The target is a response regulator from Methylobacteriaceae.

Target sequence: MSYRPPLPKGTIGVLVVEDETLLLMETADAFAAAGTAVFEARHADEAMIILAGRDDISVVVTDLDMPAGQVSGRQLVDTILARWPEIGVVISSGAPTGQGGLLSERIRFVHKPCRPDDLVNAAFAIVSHLTGSF

Starting binder: SREEAERFRQAVGRLIKILERRLKALEREAEAEEDRERAEEIRKLLEELIEKFKDADFSRPEVRKEFYQRVERLMDLQKELGEDIARKNQ

Modelled complex:
């Protein structure tokens, strides 16, 4: 359970959801270096607990290819879109979708292989669009 | 395979650098004596990780598994300490 006090005014909260430890840590560090407050989750269940306990997360960055048999990456995205209408989603996927880029003002796809900076750029684009800031 | 072991060893170096950077930030931010003591304990564990695995044979799956288990423990300890420090600096 990840409890933290409210974020300072003007700080972008980012939740990174990734089951591979190295990728999680490298992605989180890239967002921290970009000036965001970073929350980490190793699976979708943990991510939902964090989201339910906070109101200051602006974007979730998640891997669509997370394993089935628990809440999947797809299920997490669907849940976020239904339950947290103010939160943007960056989705990374190795599968060709034919629709890379923006599906809506709240969603961006980033095709693997990708660099952490590609995810950071996608997240900032969503947050800037949704909030009119940054 | 030998290629897998080499890729894993490169990943080990990157993970250790991240753990070290995160710990240095916690050491700078910790003001309460109890938080400084926790940072010292995490420092010891990180140093033990580095020493135990500096010559490790990462071609063996059990060695890779133990390494990740220790990294995840350090991640959890750093997260918990960081949350406690942030709560106090609120």
């Amino acid at each position: 359970m990840s409890y933290r006090p409210p974020l300072p005014k003007g700080t972008i909260g980012v939740l990174v959801v990734e089951d591979e430890t190295l990728l999680l840590m490298e992605t989180a560090d890239a967002f921290a270096a970009a000036g965001t407050a970073v929350f980490e989750a190793r699976h979708a269940d943990e991510a939902m607990i964090i989201l339910a306990g906070r109101d200051d997360i602006s974007v979730v960055v998640t891997d669509l290819d997370m394993p089935a048999g628990q809440v999947s990456g797809r299920q997490l995205v669907d849940t976020i879109l239904a339950r947290w209408p103010e939160i943007g989603v960056v989705i990374s996927s190795g599968a060709p979708t034919g629709q890379g880029g923006l599906l809506s003002e709240r969603i961006r796809f980033v095709h693997k292989p990708c660099r952490p900076d590609d995810l950071v750029n996608a997240a900032f684009a969503i947050v800037s669009h949704l909030t009119g800031s940054f | 395979s030998r290629e897998e072991a080499e890729r894993f060893r490169q990943a080990v170096g990157r993970l250790i650098k991240i753990l070290e950077r995160r710990l240095k930030a916690l050491e700078r931010e910790a003001e309460a004596e109890e938080d400084r003591e926790r940072a010292e304990e995490i420092r010891k564990l990180l140093e033990e990780l580095i020493e135990k695995f500096k010559d490790a044979d990462f071609s063996r799956p059990e060695v890779r598994k133990e390494f990740y288990q220790r990294v995840e423990r350090l991640m959890d300890l750093q997260k918990e300490l960081g949350e406690d420090i942030a709560r106090k600096n609120q």

All structures and binding effects here are computed, not measured, and may be mistaken.

## Mutant 1

The binder takes two changes, Arg21 to His in helix 1 and Asp76 to Trp in helix 3. Predicted binding is greatly reduced. In the starting design, Arg21 forms a salt bridge with target Asp29, and Asp76 forms another with target Arg42. The mutant cannot be placed reliably on the target. Losing both charge pairs is a plausible cause, though the two effects cannot be separated. The starting design remains the incumbent.

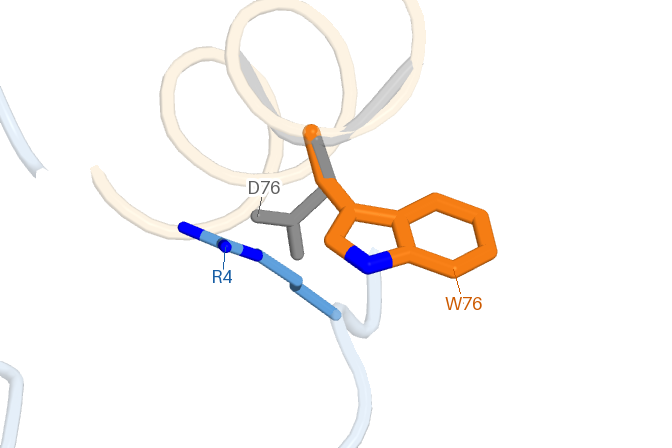
Binder Asp76 to Trp with target Arg4, the old binder overlaid on the new pose, showing the old side chain in gray, the new in orange and target residues in blue. Dashes in these pictures mark polar contacts in a single prediction; the text follows the consensus of the predictions, so the two can differ.

## Mutant 2

Binder Met75 to Tyr, in helix 3, is predicted to bind far better. Methionine touches only target Met25, whereas tyrosine lies against target Thr21, Met25 and Arg42 and hydrogen bonds to Glu40. A broad ring with a polar tip seems to suit this partly nonpolar, partly charged surface. Binder Val71 also gains contact with target Leu22 and Met25, while binder Glu72 loses its polar links to target Thr21 and Arg42. This mutant becomes the incumbent.

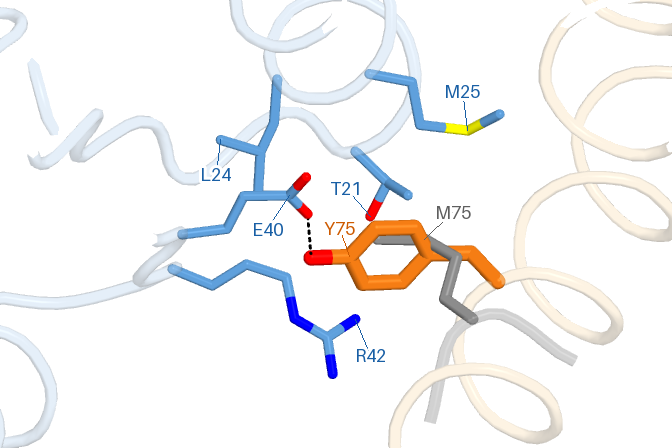
Binder Met75 to Tyr among target Thr21, Leu24, Met25, Glu40 and Arg42.

## Mutant 3

With Glu83 to Ala and Ala86 to Gly, late in binder helix 3, predicted binding is essentially unchanged. Glu83 sits near the like-charged target Glu46, and its replacement rests against target Ser2. Gly86 keeps little of alanine's contact with target Tyr3. Relieved repulsion may offset lost packing, or this end of the helix may matter little. Neither change is kept.

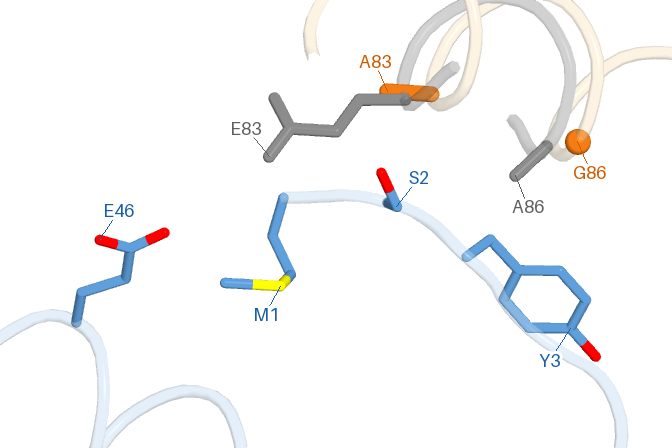
Binder Glu83 to Ala and Ala86 to Gly, with target Met1, Ser2, Tyr3 and Glu46.

## Mutant 4

Binder helix 3 receives Tyr75 to Met and Glu83 to His, a pair expected to hurt badly. Position 75 falls back to touching only target Met25, the binder shifts, and its Val71 leaves target Leu22 and Met25. His83 settles against target Tyr3 and Arg4. Given mutant 2, losing the tyrosine is the likelier cause, and the incumbent stands.

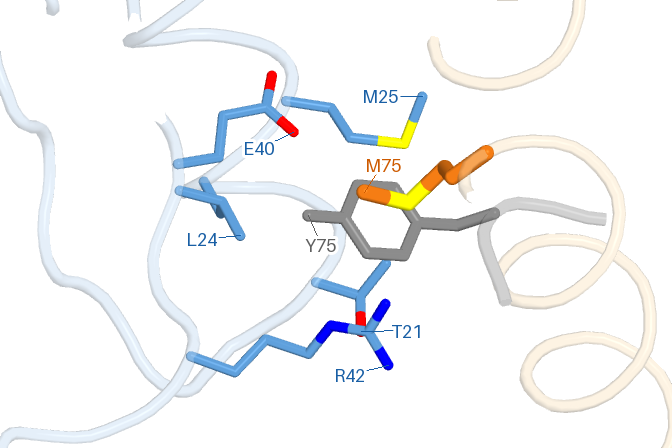
Binder Tyr75 to Met beside target Thr21, Leu24, Met25, Glu40 and Arg42.

## Mutant 5

Leu15 to Lys, in binder helix 1, sharply reduces predicted binding. Leucine spans target Leu22, Met25 and Glu26, but lysine retains only Leu22. The salt bridge from binder Arg14 to target Glu26 also disappears. A charge probably fits poorly against this hydrophobic patch, even with an acid nearby. The incumbent keeps leucine.

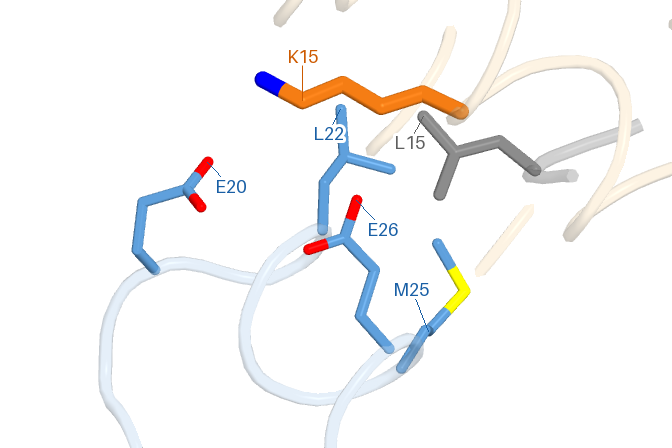
Binder Leu15 to Lys with target Glu20, Leu22, Met25 and Glu26.

## Mutant 6

A binder carrying Arg14 to Lys and Arg22 to Leu, both in helix 1, is predicted to bind much worse. The arginines form salt bridges with target Glu26 and Glu40, respectively, and neither replacement holds a lasting contact, although lysine preserves the charge. The binder also moves, weakening its Tyr75 packing and separating its Lys79 from target Glu46. One or both arginines may help set the orientation. Both are retained.

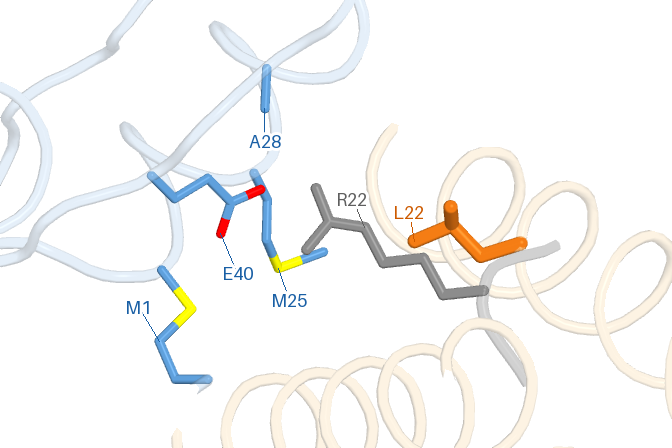
Binder Arg22 to Leu with target Met1, Met25, Ala28 and Glu40.

## Mutant 7

Ser59 to Thr, in a binder loop, leaves predicted binding about the same. Neither residue engages the target consistently, so the extra methyl group presumably has nothing to act on. The change is dropped.

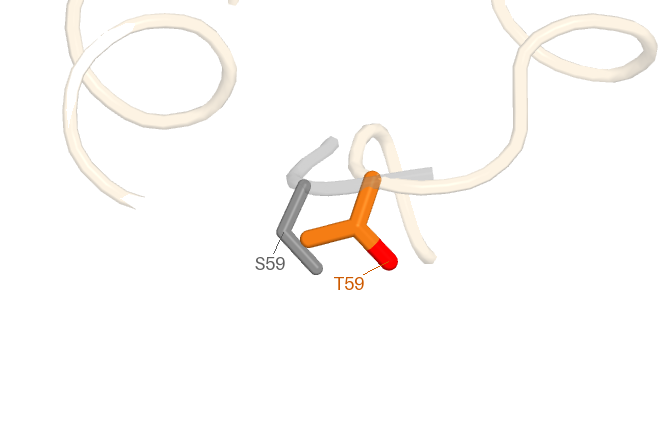
Binder Ser59 to Thr, with no target residue near enough to draw.

## Mutant 8

The binder's Leu15 to Ile in helix 1 comes with Val71 to Phe in helix 3, and together they are expected to make little difference. Ile15 keeps target Leu22 but gives up Met25 and Glu26. Phe71 keeps valine's contacts with target Leu22 and Met25 and adds Thr21. The patch appears to tolerate a rearranged hydrophobic cover, but the incumbent stays.

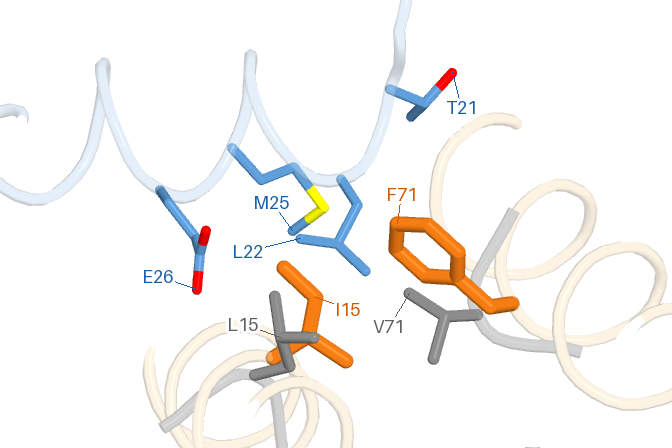
Binder Val71 to Phe and Leu15 to Ile around target Thr21, Leu22, Met25 and Glu26.

## Mutant 9

After Ala11 to Lys and Arg22 to Tyr in binder helix 1, predicted binding is strongly reduced. Lys11, like alanine, only grazes target Glu26. Tyr22 merely brushes target Glu40, where arginine makes a salt bridge, and binder Leu15 slips off target Met25. The lost bridge, shared with mutant 6, is a reasonable suspect, though neither mutant isolates it. The pair is discarded.

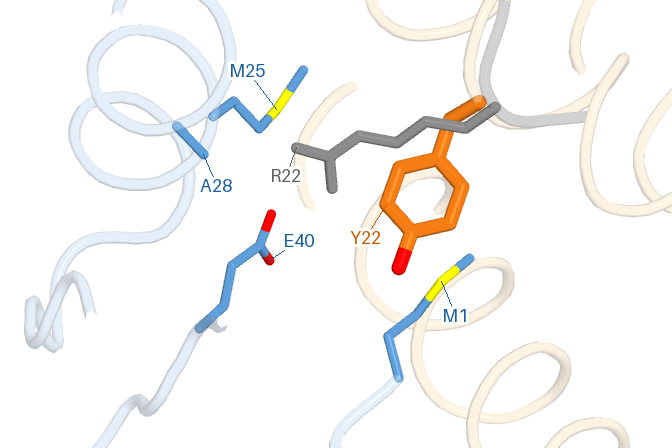
Binder Arg22 to Tyr with target Met1, Met25, Ala28 and Glu40.

## Mutant 10

Combining binder Leu15 to Asp with Val71 to Tyr is expected to hurt severely. Both original residues cover target Leu22 and Met25, and no dependable arrangement of the complex emerges with their replacements. Burying a carboxylate there is probably costly, and the larger, more polar tyrosine may contribute. The incumbent holds.

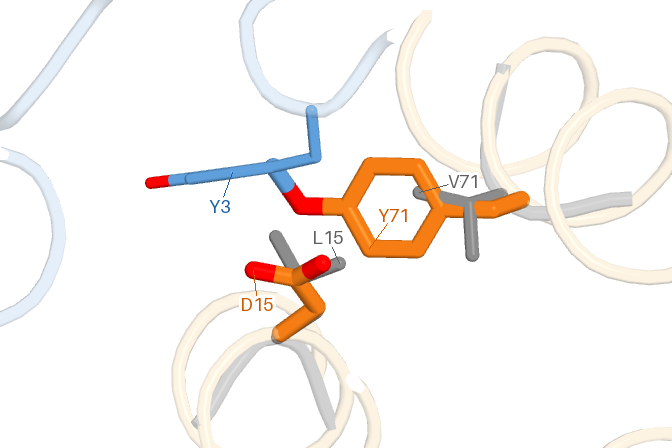
Binder Leu15 to Asp and Val71 to Tyr with target Tyr3, the old binder overlaid on the new pose.

## Mutant 11

Binder Leu15 to Glu and Glu83 to Leu give a large drop in predicted binding. The second change removes an acid near target Glu46, but the first puts one where leucine meets target Leu22, Met25 and Glu26. The mutant's placement is too uncertain to read new contacts. Charge at binder position 15 again looks like the problem, and neither change is adopted.

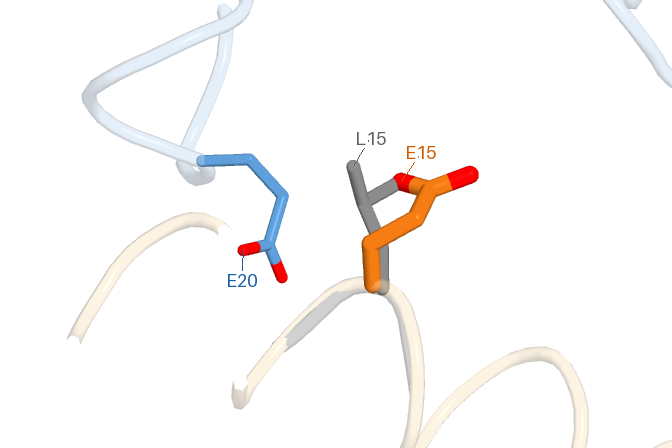
Binder Leu15 to Glu with target Glu20, the old binder superimposed on the new pose.

## Mutant 12

With Leu15 to Tyr and Tyr75 to Gln, the binder is predicted to bind far worse. The incumbent uses both positions to cover target Met25, and the mutant has no well-defined docking. Tyrosine may crowd position 15, while glutamine lacks the ring that seems useful at 75. Either could be responsible, and both are set aside.

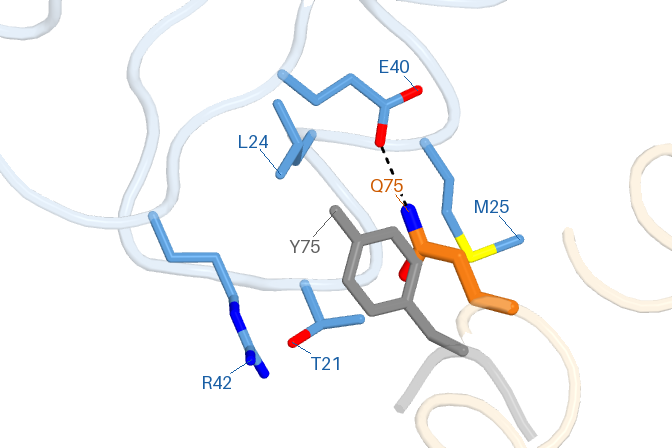
Binder Tyr75 to Gln with target Thr21, Leu24, Met25, Glu40 and Arg42.

## Mutant 13

Ala11 to Leu, in binder helix 1, is expected to be neutral. The longer side chain turns a glancing contact with target Glu26 into fuller packing. Nonpolar contact with a charged residue probably earns little, and alanine stays.

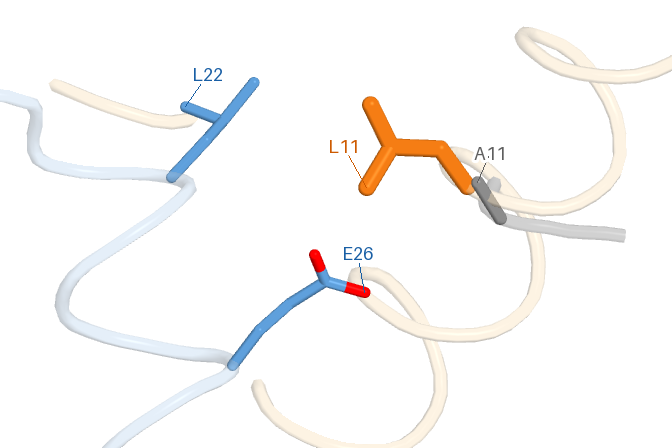
Binder Ala11 to Leu near target Leu22 and Glu26.

## Mutant 14

For Glu20 to Gln in binder helix 1, predicted binding is about unchanged. Neither side chain has a persistent target partner, which likely explains why the charge is dispensable. The incumbent is retained.

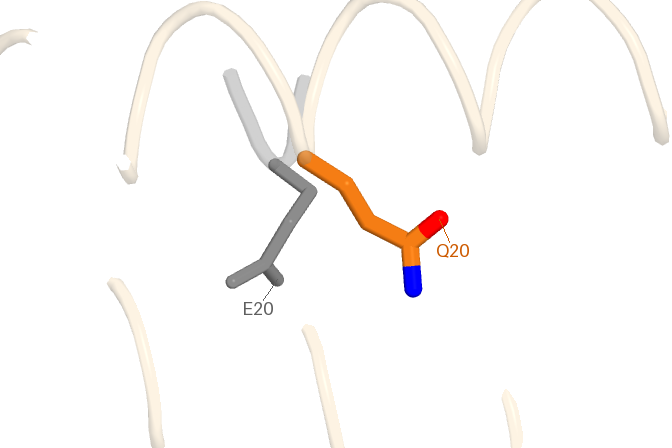
Binder Glu20 to Gln, with no target residue within drawing range.

## Mutant 15

At the binder's C-terminus, Gln90 to Asp has no clear effect on predicted binding. Glutamine hardly reaches target Arg4, while aspartate rests on target Tyr3 and hydrogen bonds to it. Binder Glu83 also gains hydrogen bonding to target Ser2. Contacts between chain ends may be too mobile or exposed to add much. The change is not carried forward.

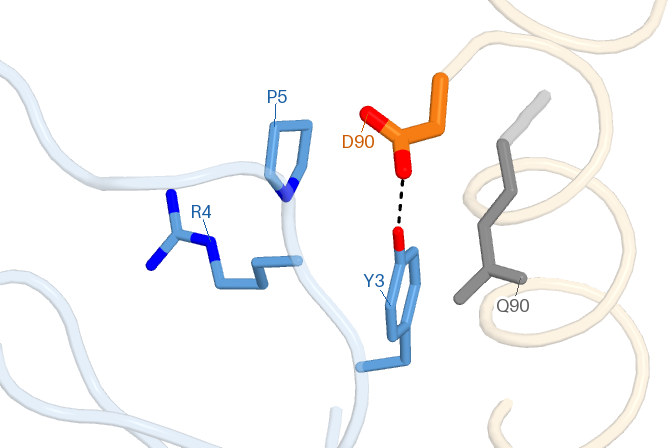
Binder Gln90 to Asp beside target Tyr3, Arg4 and Pro5.

## Mutant 16

Asp76 to Lys, in binder helix 3, reduces predicted binding. Aspartate pairs with target Arg42, whereas lysine finds no stable partner, as might be expected beside another positive charge. Binder Glu72 picks up a bridge to that arginine, but binder Val71 loses target Leu22 and Met25. The substitute bridge apparently falls short, and Asp76 remains.

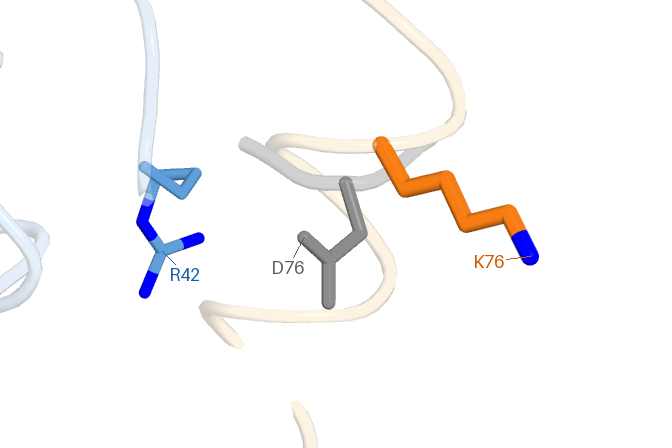
Binder Asp76 to Lys with target Arg42.

## Mutant 17

Leu15 to Val in binder helix 1 accompanies Tyr68 to Glu in helix 3. Predicted binding is improved. Val15 still covers target Leu22 and Met25 but no longer meets Glu26, and Glu68 lies against target Leu22 as the tyrosine does. Binder Phe67 gains target Leu22, while binder Val71 loses target Met25. Smaller side chains may allow a closer fit, but the contacts do not clearly explain the gain, and neither change can be credited alone. Both enter the incumbent.

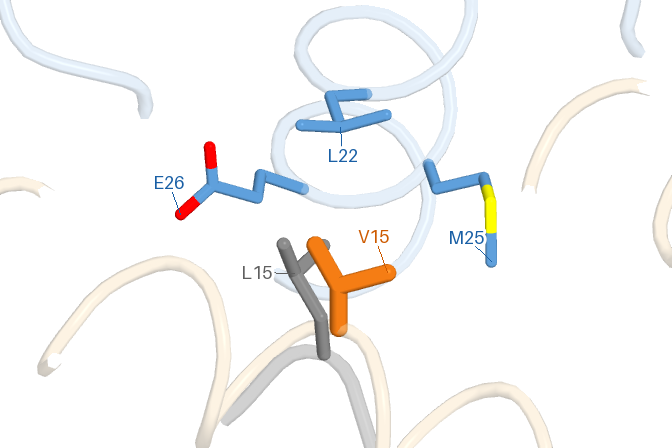
Binder Leu15 to Val with target Leu22, Met25 and Glu26.

## Mutant 18

Ile18 to Asn, in binder helix 1, is expected to hurt. Isoleucine sits against target Met25 and Asp29. Asparagine still touches that methionine and hydrogen bonds to its backbone and to target Asp29. However, binder Val15 loses target Met25, and binder Phe67 loses target Leu22. The new hydrogen bonds seem not to repay the lost hydrophobic packing, so isoleucine is kept.

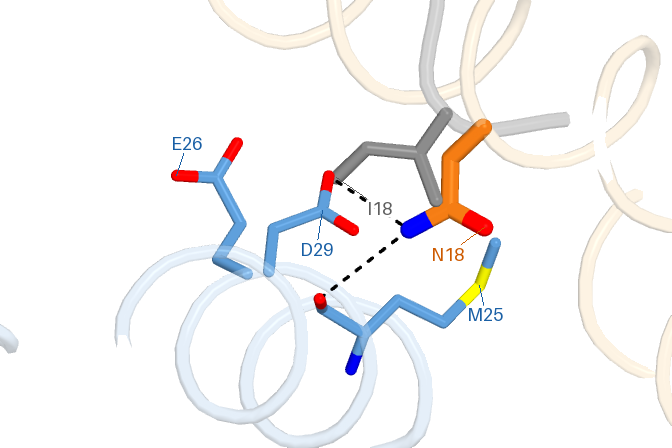
Binder Ile18 to Asn with target Met25, Glu26 and Asp29.

## The resulting design

The best design overall is mutant 17: SREEAERFRQAVGRVIKILERRLKALEREAEAEEDRERAEEIRKLLEELIEKFKDADFSRPEVRKEFEQRVERLYDLQKELGEDIARKNQ

It carries Leu15 to Val, Tyr68 to Glu and Met75 to Tyr. Its interface is modelled with confidence, and it is predicted to bind far better than the start.

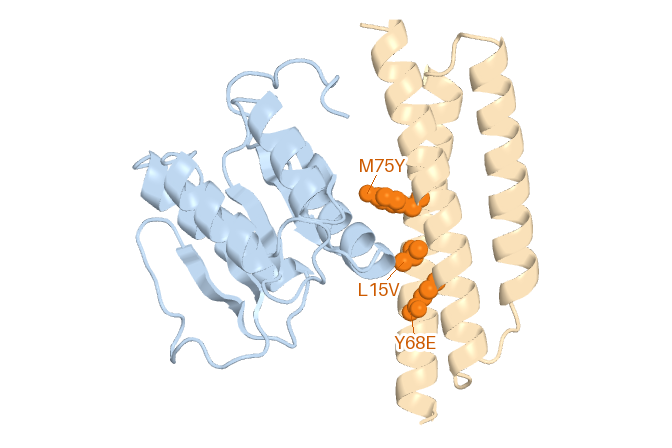
The whole final complex, with the target pale blue, the binder pale orange and side chains that differ from the start as orange spheres.

## What this target wants

The predictions favor a hydrophobic cover over target Leu22 and Met25, supplied by binder Phe8, Val15, Ile18, Leu19, Phe67 and Val71. Binder position 15 accommodates the aliphatic Leu, Ile or Val, and position 18 prefers Ile to Asn. The clearest single gain is tyrosine at binder position 75, which extends the packing and hydrogen bonds to target Glu40.

Around this core, the favored design has complementary charges. Binder Arg14, Arg21 and Arg22 pair with target Glu26, Asp29 and Glu40, while binder Asp76 and Lys79 pair with target Arg42 and Glu46. Of these binder residues, only Asp76 is tested alone, and Lys79 is never changed.

The predictions argue against a charge at binder position 15, removing the ring at 75, reversing the charge at 76, giving up the bridging arginines, or trading core packing for hydrogen bonds. They show little to gain from the changes tried away from the interface or near the binder's C-terminus.